Nanobody mutations against a Fulvivirga response regulator

The target was a two-component response regulator from Fulvivirga.

Target sequence: MLVDDNEIDIFINQKILEFNRFAKKLLTFNSGRTALDYLGSSALEDLPEVIFLDLNMPVIDGFRFLYEFSKFPEKIKKKSSIVILTSSDNLRDKEKVKVNVDVIQFLSKPLNDQKVDKIRMMLQKV

Starting nanobody, numbered sequentially along the chain: QWQLVESGGGLVQAGGSLRLSCTASGFTSSDYYTAWYRQTAGNEREWVAFIEPDGDTWYAKSVKGRFTISRDNAKNTVYLQMNSLKPEDTAVYYCATRNLGGTYEDRRTYWGQGTPVTVSS

Folding the sequences together gives this model.
């Protein structure tokens, strides 16, 4: 799942994930609200295993998204791991998200083969 | 030969602590990212903790705040300090290392043999 208000960044990162065959199904959302609504209304089997989340979004930014996500039932939260994928290189932002229990990584945009491979290793069930 | 050897597993009561060790031989593990995984019978291995070459650390939700991953470069060893252990932490614990750089074909994952941990209630 990609959550980013920037259509160019969605396109670039979607293509990188598809090229690396990272997921069988890739969902894209251009707002935090529509992504949260999807997570709250979907069957557990339709929930993403990984959410790539931008911090800098209008209306509902990435930090607000994390707060709203934290309120979901444990069954929903156990299904999804959050990877921050943002143009921010701010160490303050990184430290703020590192204390969040749902966040497993902080990455700069765009994705590349090495970043995808790192996430694959962290999530690999072998 | 490149090898990873886990040690420090055993039987412990709930609320107790263990420290696992992952020692590399035949290569310098500080140039690689190292992760701990665990596996219960009949299930897939799940990721537990991750340490990057720059010393940055990341944790799975189920262990965050209780487990700490660290590295001693002089001993070529990565540690997992497990505190406030729960029966749900019972598993075989594996370490794995992987190169961050190079070409895609040069990136290989090396696994240890595993060290069993049992947490009794």
């Amino acid at each position: 799942m990609l959550v980013d208000d920037n259509e160019i960044d969605i396109f670039i990162n979607q293509k990188i994930l598809e090229f690396n065959r990272f997921a069988k199904k890739l969902l894209t959302f251009n707002s935090g609200r529509t992504a949260l609504d999807y997570l709250g209304s979907s069957a557990l089997e339709d929930l993403p295993e990984v959410i790539f989340l931008d911090l800098n979004m209008p209306v509902i930014d990435g930090f607000r998204f994390l707060y709203e996500f934290s309120k979901f039932p444990e069954k929903i939260k156990k299904k999804s791991s959050i990877v921050i994928l943002t143009s921010s290189d701010n160490l303050r932002d990184k430290e703020k998200v590192k204390v969040n229990v749902d966040v497993i990584q902080f990455l700069s945009k765009p994705l590349n083969d090495q970043k995808v491979d790192k996430i694959r290793m962290m999530l690999q069930k072998v | 030969q490149w090898q990873l050897v886990e040690s420090g597993g055993g039987l412990v009561q709930a609320g107790g602590s263990l420290r696992l060790s992952c020692t590399a031989s035949g290569f310098t593990s500080s140039d690689y990212y190292t992760a701990w995984y665990r596996q219960t019978a009949g299930n897939e291995r799940e990721w537990v903790a991750f340490i990057e070459p720059d010393g940055d650390t990341w944790y799975a939700k189920s262990v965050k705040g209780r487990f700490t991953i660290s590295r001693d470069n002089a001993k070529n060893t990565v540690y997992l300090q497990m505190n406030s252990l729960k029966p749900e932490d019972t598993a075989v614990y594996y370490c794995a290392t992987r190169n961050l750089g190079g070409t895609y074909e040069d990136r290989r994952t090396y696994w240890g043999q595993g060290t069993p941990v049992t947490v009794s209630s």

All structures and outcomes below were computed with a structural model, and none was measured.

The first design carried p.Arg108Lys in the binder's CDR3 and ranked about level with the starting nanobody. Neither arginine nor lysine made lasting contact with the target, so the mutation exchanged one positive side chain for another at a position with no partner. The starting sequence remained the working design.

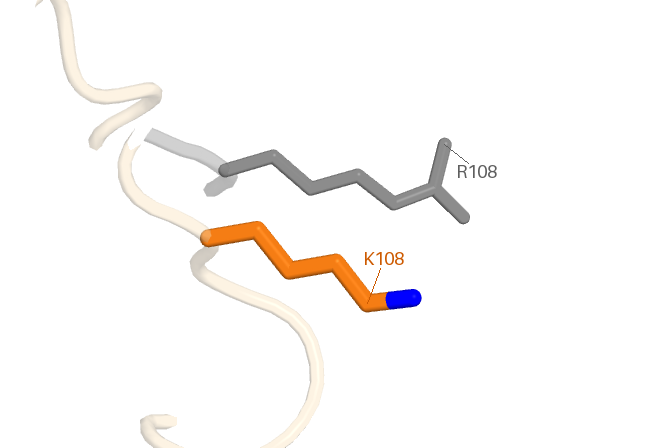
Close-up of p.Arg108Lys, with the old side chain in gray and the new in orange; target residues, otherwise blue, are too distant to be drawn. Throughout, dashed lines are the polar contacts of just the one model drawn; the text follows the consensus of the predictions, so the two can differ.

Pairing p.Gly101Arg with p.Arg107Asn, both in CDR3, left the ranking essentially unchanged. Binder position 101 only grazed target Gln114, whether it held glycine or arginine. Binder Arg107 had rested against that same glutamine, whereas Asn107 merely brushed target Asp117. The lost packing seemed to matter little in this combination, and neither mutation was kept.

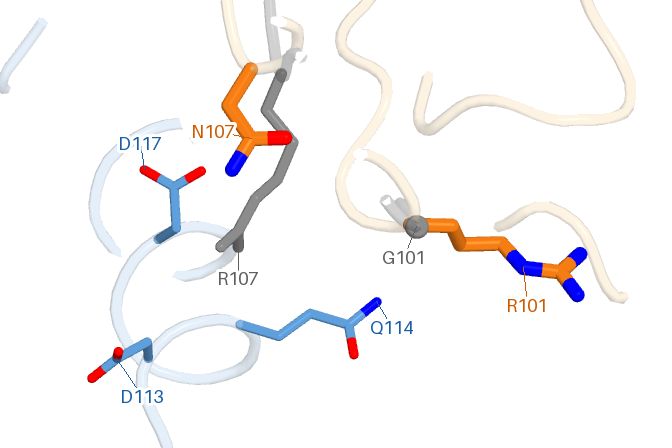
The mutations p.Arg107Asn and p.Gly101Arg, shown with target Asp113, Gln114 and Asp117.

The CDR3 mutation p.Gly102Gln was expected neither to help nor to hurt. Binder Gly102 had made a glancing contact with target Gln114, and the glutamine that replaced it found no consistent partner. Its amide could form hydrogen bonds, but apparently was not placed to do so with the target. The working design stayed as it was.

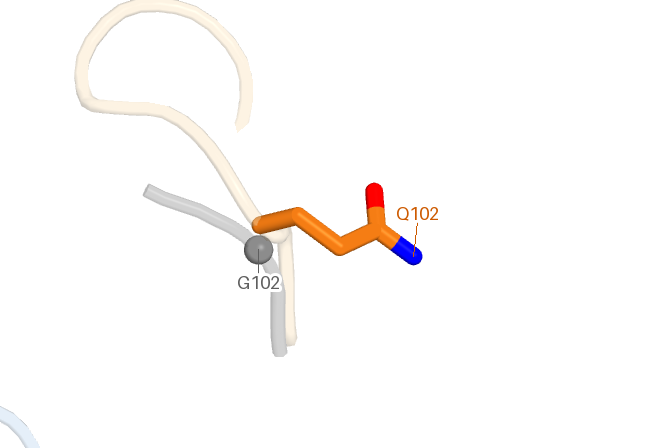
Close-up of p.Gly102Gln, with no target residue near enough to be drawn.

In CDR1, p.Tyr33Ser gave a design that ranked about the same as the working design. Binder Tyr33 had lain against target Lys118, while the much smaller serine only just reached target Met121. The aromatic ring therefore looked dispensable, perhaps because binder Phe50 and Glu52 also engaged that lysine. The serine was not carried forward.

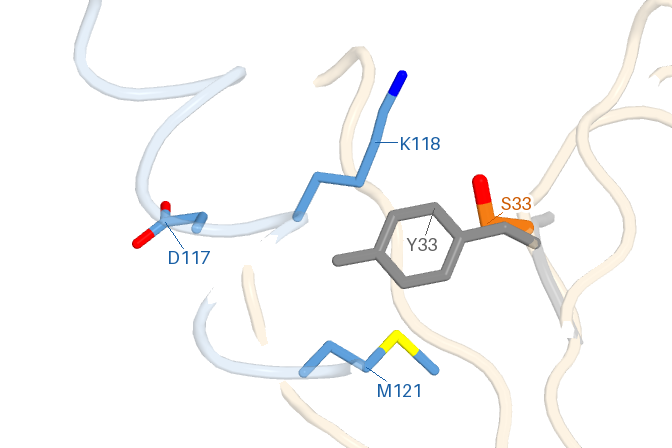
The mutation p.Tyr33Ser beside target Asp117, Lys118 and Met121.

A design combining p.Tyr33Trp in CDR1 with p.Trp58Gln in CDR2 ranked far lower. Binder Trp58 had nestled among target Lys98, Ile104, Gln105, Phe106 and Met122, and had hydrogen bonded to Gln105. The mutant could not be placed reliably on the target, so its contacts were unknown. Glutamine can still donate a hydrogen bond but lacks the broad ring that covered this largely hydrophobic patch. That loss was a plausible cause, although the added bulk at binder position 33 could have contributed. Both mutations were dropped.

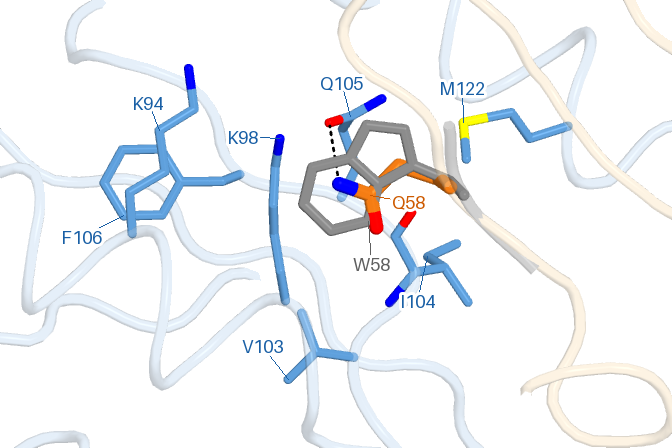
The mutation p.Trp58Gln with target Lys94, Lys98, Val103, Ile104, Gln105, Phe106 and Met122.

Together, p.Ala35Arg in CDR1 and p.Thr97Asn in CDR3 were predicted to diminish binding. Both original binder residues had sat just within reach of target Met121, and the model gave no dependable arrangement for the mutant complex. A long charged side chain and a polar amide may have been poor neighbors for the nonpolar methionine, or may have disturbed the nanobody's own packing. Their effects could not be separated, and neither was retained.

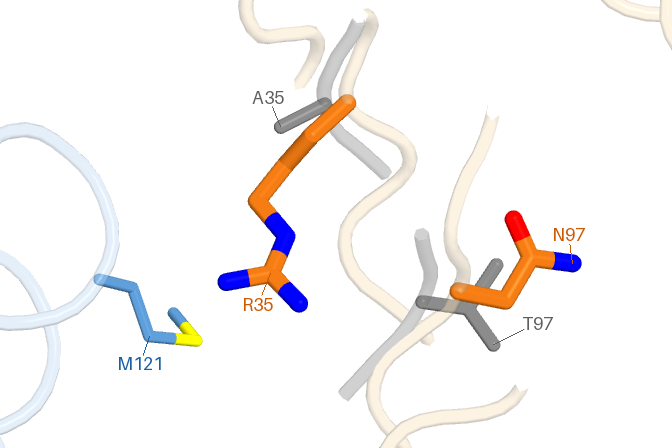
The mutations p.Ala35Arg and p.Thr97Asn near target Met121.

At the base of CDR3, p.Ala96Trp ranked worse than the working design. Binder Ala96 had also been in marginal contact with target Met121, and with tryptophan there the nanobody's position became uncertain. Tryptophan often packs well with methionine, so the likelier difficulty was size, with too little room for a large ring where a methyl group had been. Alanine stayed.

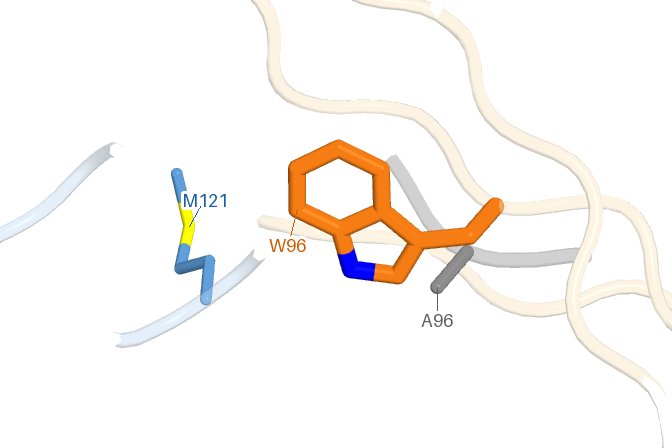
Close-up of p.Ala96Trp with target Met121.

Introducing p.Gly101Tyr in CDR3 made no appreciable difference to the ranking. The faint contact between binder Gly101 and target Gln114 disappeared, and the tyrosine did not settle on the target. Elsewhere, binder Arg45 gained a backbone-to-backbone hydrogen bond with target Val126, without evident benefit. Neither arginine nor tyrosine had made productive use of binder position 101, which remained glycine.

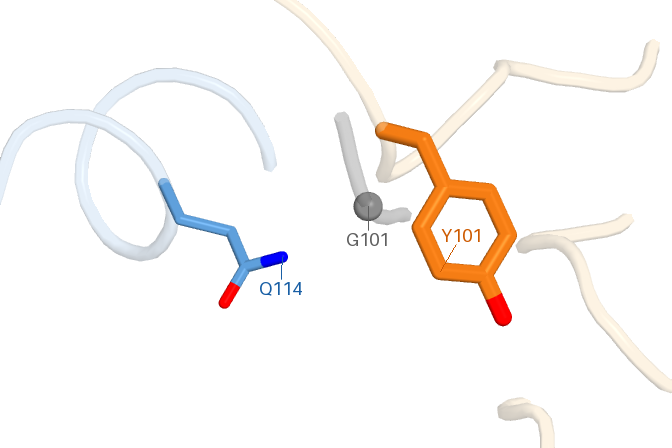
The mutation p.Gly101Tyr, drawn with target Gln114.

The single CDR2 mutation p.Trp58Phe was predicted to destabilize the complex. No trustworthy binding geometry emerged to compare with the tryptophan's fit around target Ile104, Phe106 and Met122. Phenylalanine is aromatic, but it is smaller and has no ring nitrogen to offer a hydrogen bond to target Gln105. This design isolated binder position 58 and suggested that aromatic character alone was insufficient there. The working design kept its tryptophan.

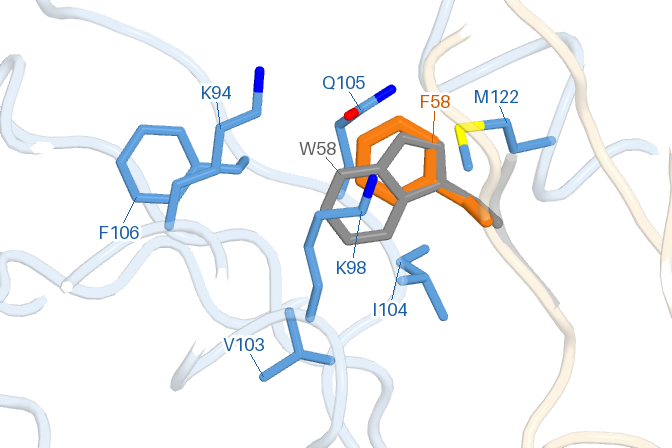
The mutation p.Trp58Phe among target Lys94, Lys98, Val103, Ile104, Gln105, Phe106 and Met122.

With p.Asn99Arg in CDR3, the design ranked on a par with the working design. Neither side chain engaged the target in a sustained way. Although the adjacent binder Arg98 formed a salt bridge with target Asp117, the added positive charge found no such partner and was not adopted.

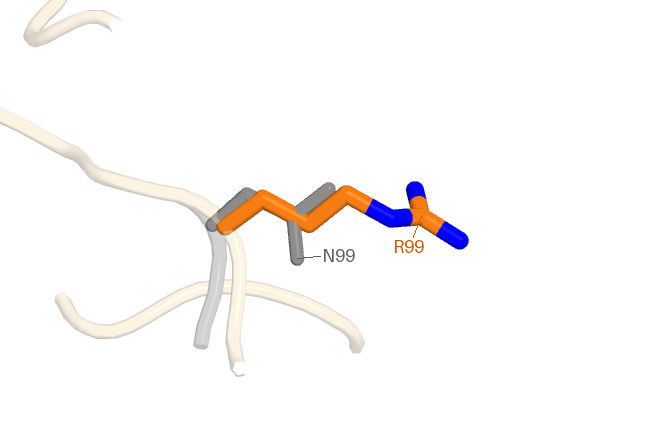
Close-up of p.Asn99Arg, with no target residue within drawing distance.

The CDR2 pair p.Phe50Ile and p.Trp58Gln was expected to hurt greatly. Binder Phe50 had pressed against target Lys118 and Met122, sharing the methionine with binder Trp58. With both rings replaced, the model could not dock the nanobody with confidence. Both designs containing Gln58 had now fallen sharply, consistent with a need for tryptophan, but the separate cost of Ile50 remained unknown. The pair was discarded.

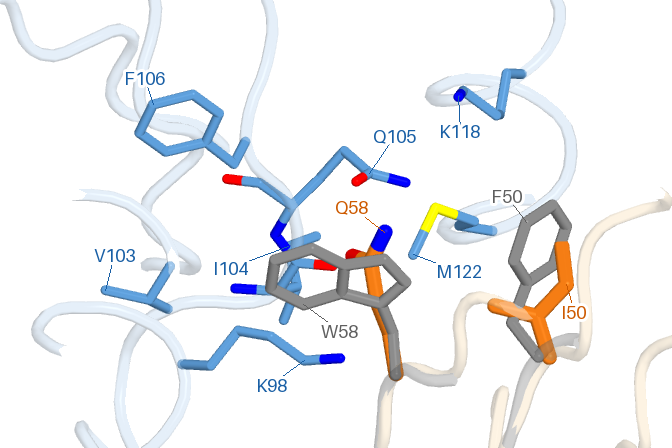
The mutations p.Trp58Gln and p.Phe50Ile laid onto the earlier design's pose, with target residues including Lys98, Ile104, Phe106, Lys118 and Met122.

A design with p.Leu100Val in CDR3 ranked higher. Binder Leu100 had made a backbone hydrogen bond to target Gln114, which valine only skimmed, while binder Arg98 gained packing against target Asp117. The shorter, beta-branched side chain may have shifted the loop so that the arginine sat more snugly, an indirect gain that could have outweighed the lost bond. This became the working design.

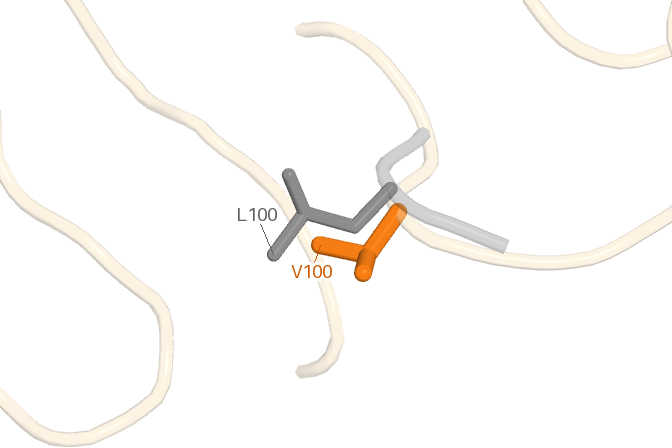
Close-up of p.Leu100Val, with no target residue close enough to appear.

On that background, p.Thr57Asp in CDR2 together with p.Arg98Val in CDR3 ranked lower. Binder Asp57 preserved the threonine's backbone hydrogen bond to target Lys98 and added a salt bridge to it. Binder Val98 still leaned on target Met121, but lost everything the arginine had made with target Asp117: a salt bridge, packing and a hydrogen bond to its backbone. That loss probably exceeded any benefit from the new charge pair, though neither mutation was tested alone. Both were set aside.

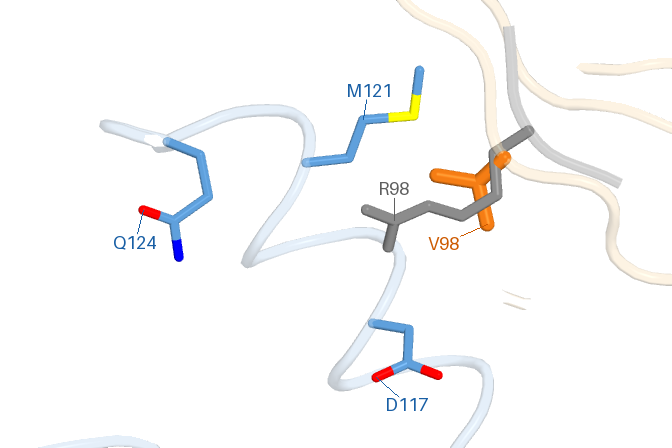
The mutation p.Arg98Val with target Asp117, Met121 and Gln124.

Adding p.Ser29Leu in CDR1 and p.Tyr104Val in CDR3 to the working design was predicted to boost binding. Binder position 29 had no persistent target contact before or after. Binder Tyr104 had also lacked one, but Val104 tucked against target Asp113, Gln114 and Asp117, and binder Arg107 gained a salt bridge with Asp117. A compact side chain may have let the loop approach this target helix more closely. The contacts pointed to the valine, but a contribution from the leucine could not be excluded. Both joined Val100 in the working design.

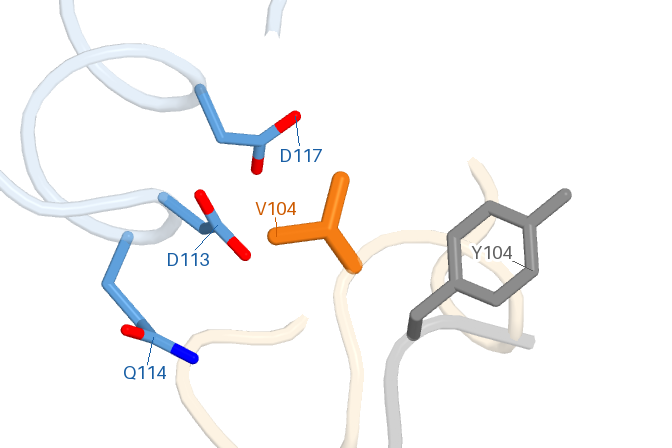
The mutation p.Tyr104Val beside target Asp113, Gln114 and Asp117.

The next design combined p.Tyr33Asn in CDR1 with p.Asn99Asp, p.Gly102Ile and p.Thr103Pro in CDR3, and it ranked better than the working design. Binder Tyr33 had by then contacted both target Lys118 and Met121, and Asn33 kept only the methionine. None of the new CDR3 residues held a steady contact, and the light touch of binder Gly102 on target Gln114 was gone. The contacts did not explain the gain. Replacing a glycine and introducing a proline might have stiffened the loop, but that was conjecture. All four mutations were kept.

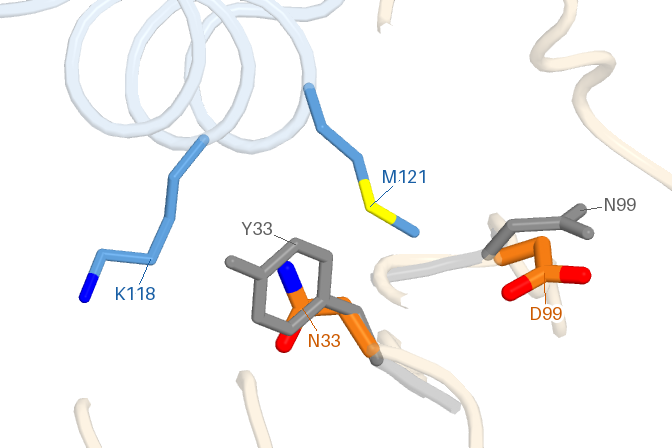
The mutations p.Tyr33Asn and p.Asn99Asp, shown with target Lys118 and Met121.

That design was the best overall, carrying p.Ser29Leu, p.Tyr33Asn, p.Asn99Asp, p.Leu100Val, p.Gly102Ile, p.Thr103Pro and p.Tyr104Val. It ranked far higher than the starting nanobody, and its interface was predicted with confidence.

Final sequence: QWQLVESGGGLVQAGGSLRLSCTASGFTLSDYNTAWYRQTAGNEREWVAFIEPDGDTWYAKSVKGRFTISRDNAKNTVYLQMNSLKPEDTAVYYCATRDVGIPVEDRRTYWGQGTPVTVSS

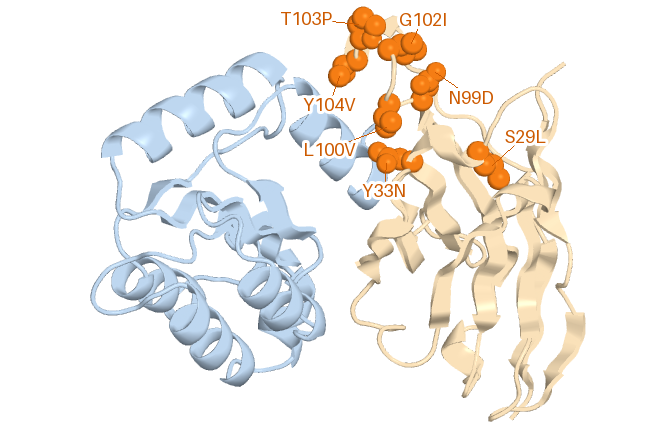
The whole final complex, with the target in pale blue, the binder in pale orange and the side chains that differ from the start as orange spheres.

Taken together, the predictions favored a binder that covered the target's hydrophobic patch of Ile104, Phe106, Met121 and Met122 with aromatic side chains. Binder Trp47, Phe50 and Trp58 filled that role, with the strongest evidence for Trp58, which also hydrogen bonded to target Gln105. Complementary charges surrounded the patch: binder Glu52 met target Lys118, binder Asp56 met target Lys94 and Lys98, and binder Lys61 met target Glu74 and Asp102. Binder Tyr37 and Lys64 added hydrogen bonds to the target backbone. These polar contacts appeared in both the starting and final models, but were never tested by mutation.

In CDR3, the predictions favored arginines at binder positions 98 and 107 facing target Asp117, with compact valines at binder positions 100 and 104. Binder position 33 tolerated small polar residues, while larger side chains at 99 and 101 brought no advantage. The changes to avoid, by these predictions, were replacing binder Trp58, even with phenylalanine, and putting a bulky ring at binder position 96. On the weaker evidence of paired mutations, they also included placing larger polar residues at binder positions 35 and 97 beside target Met121, and giving up binder Arg98 for a salt bridge elsewhere.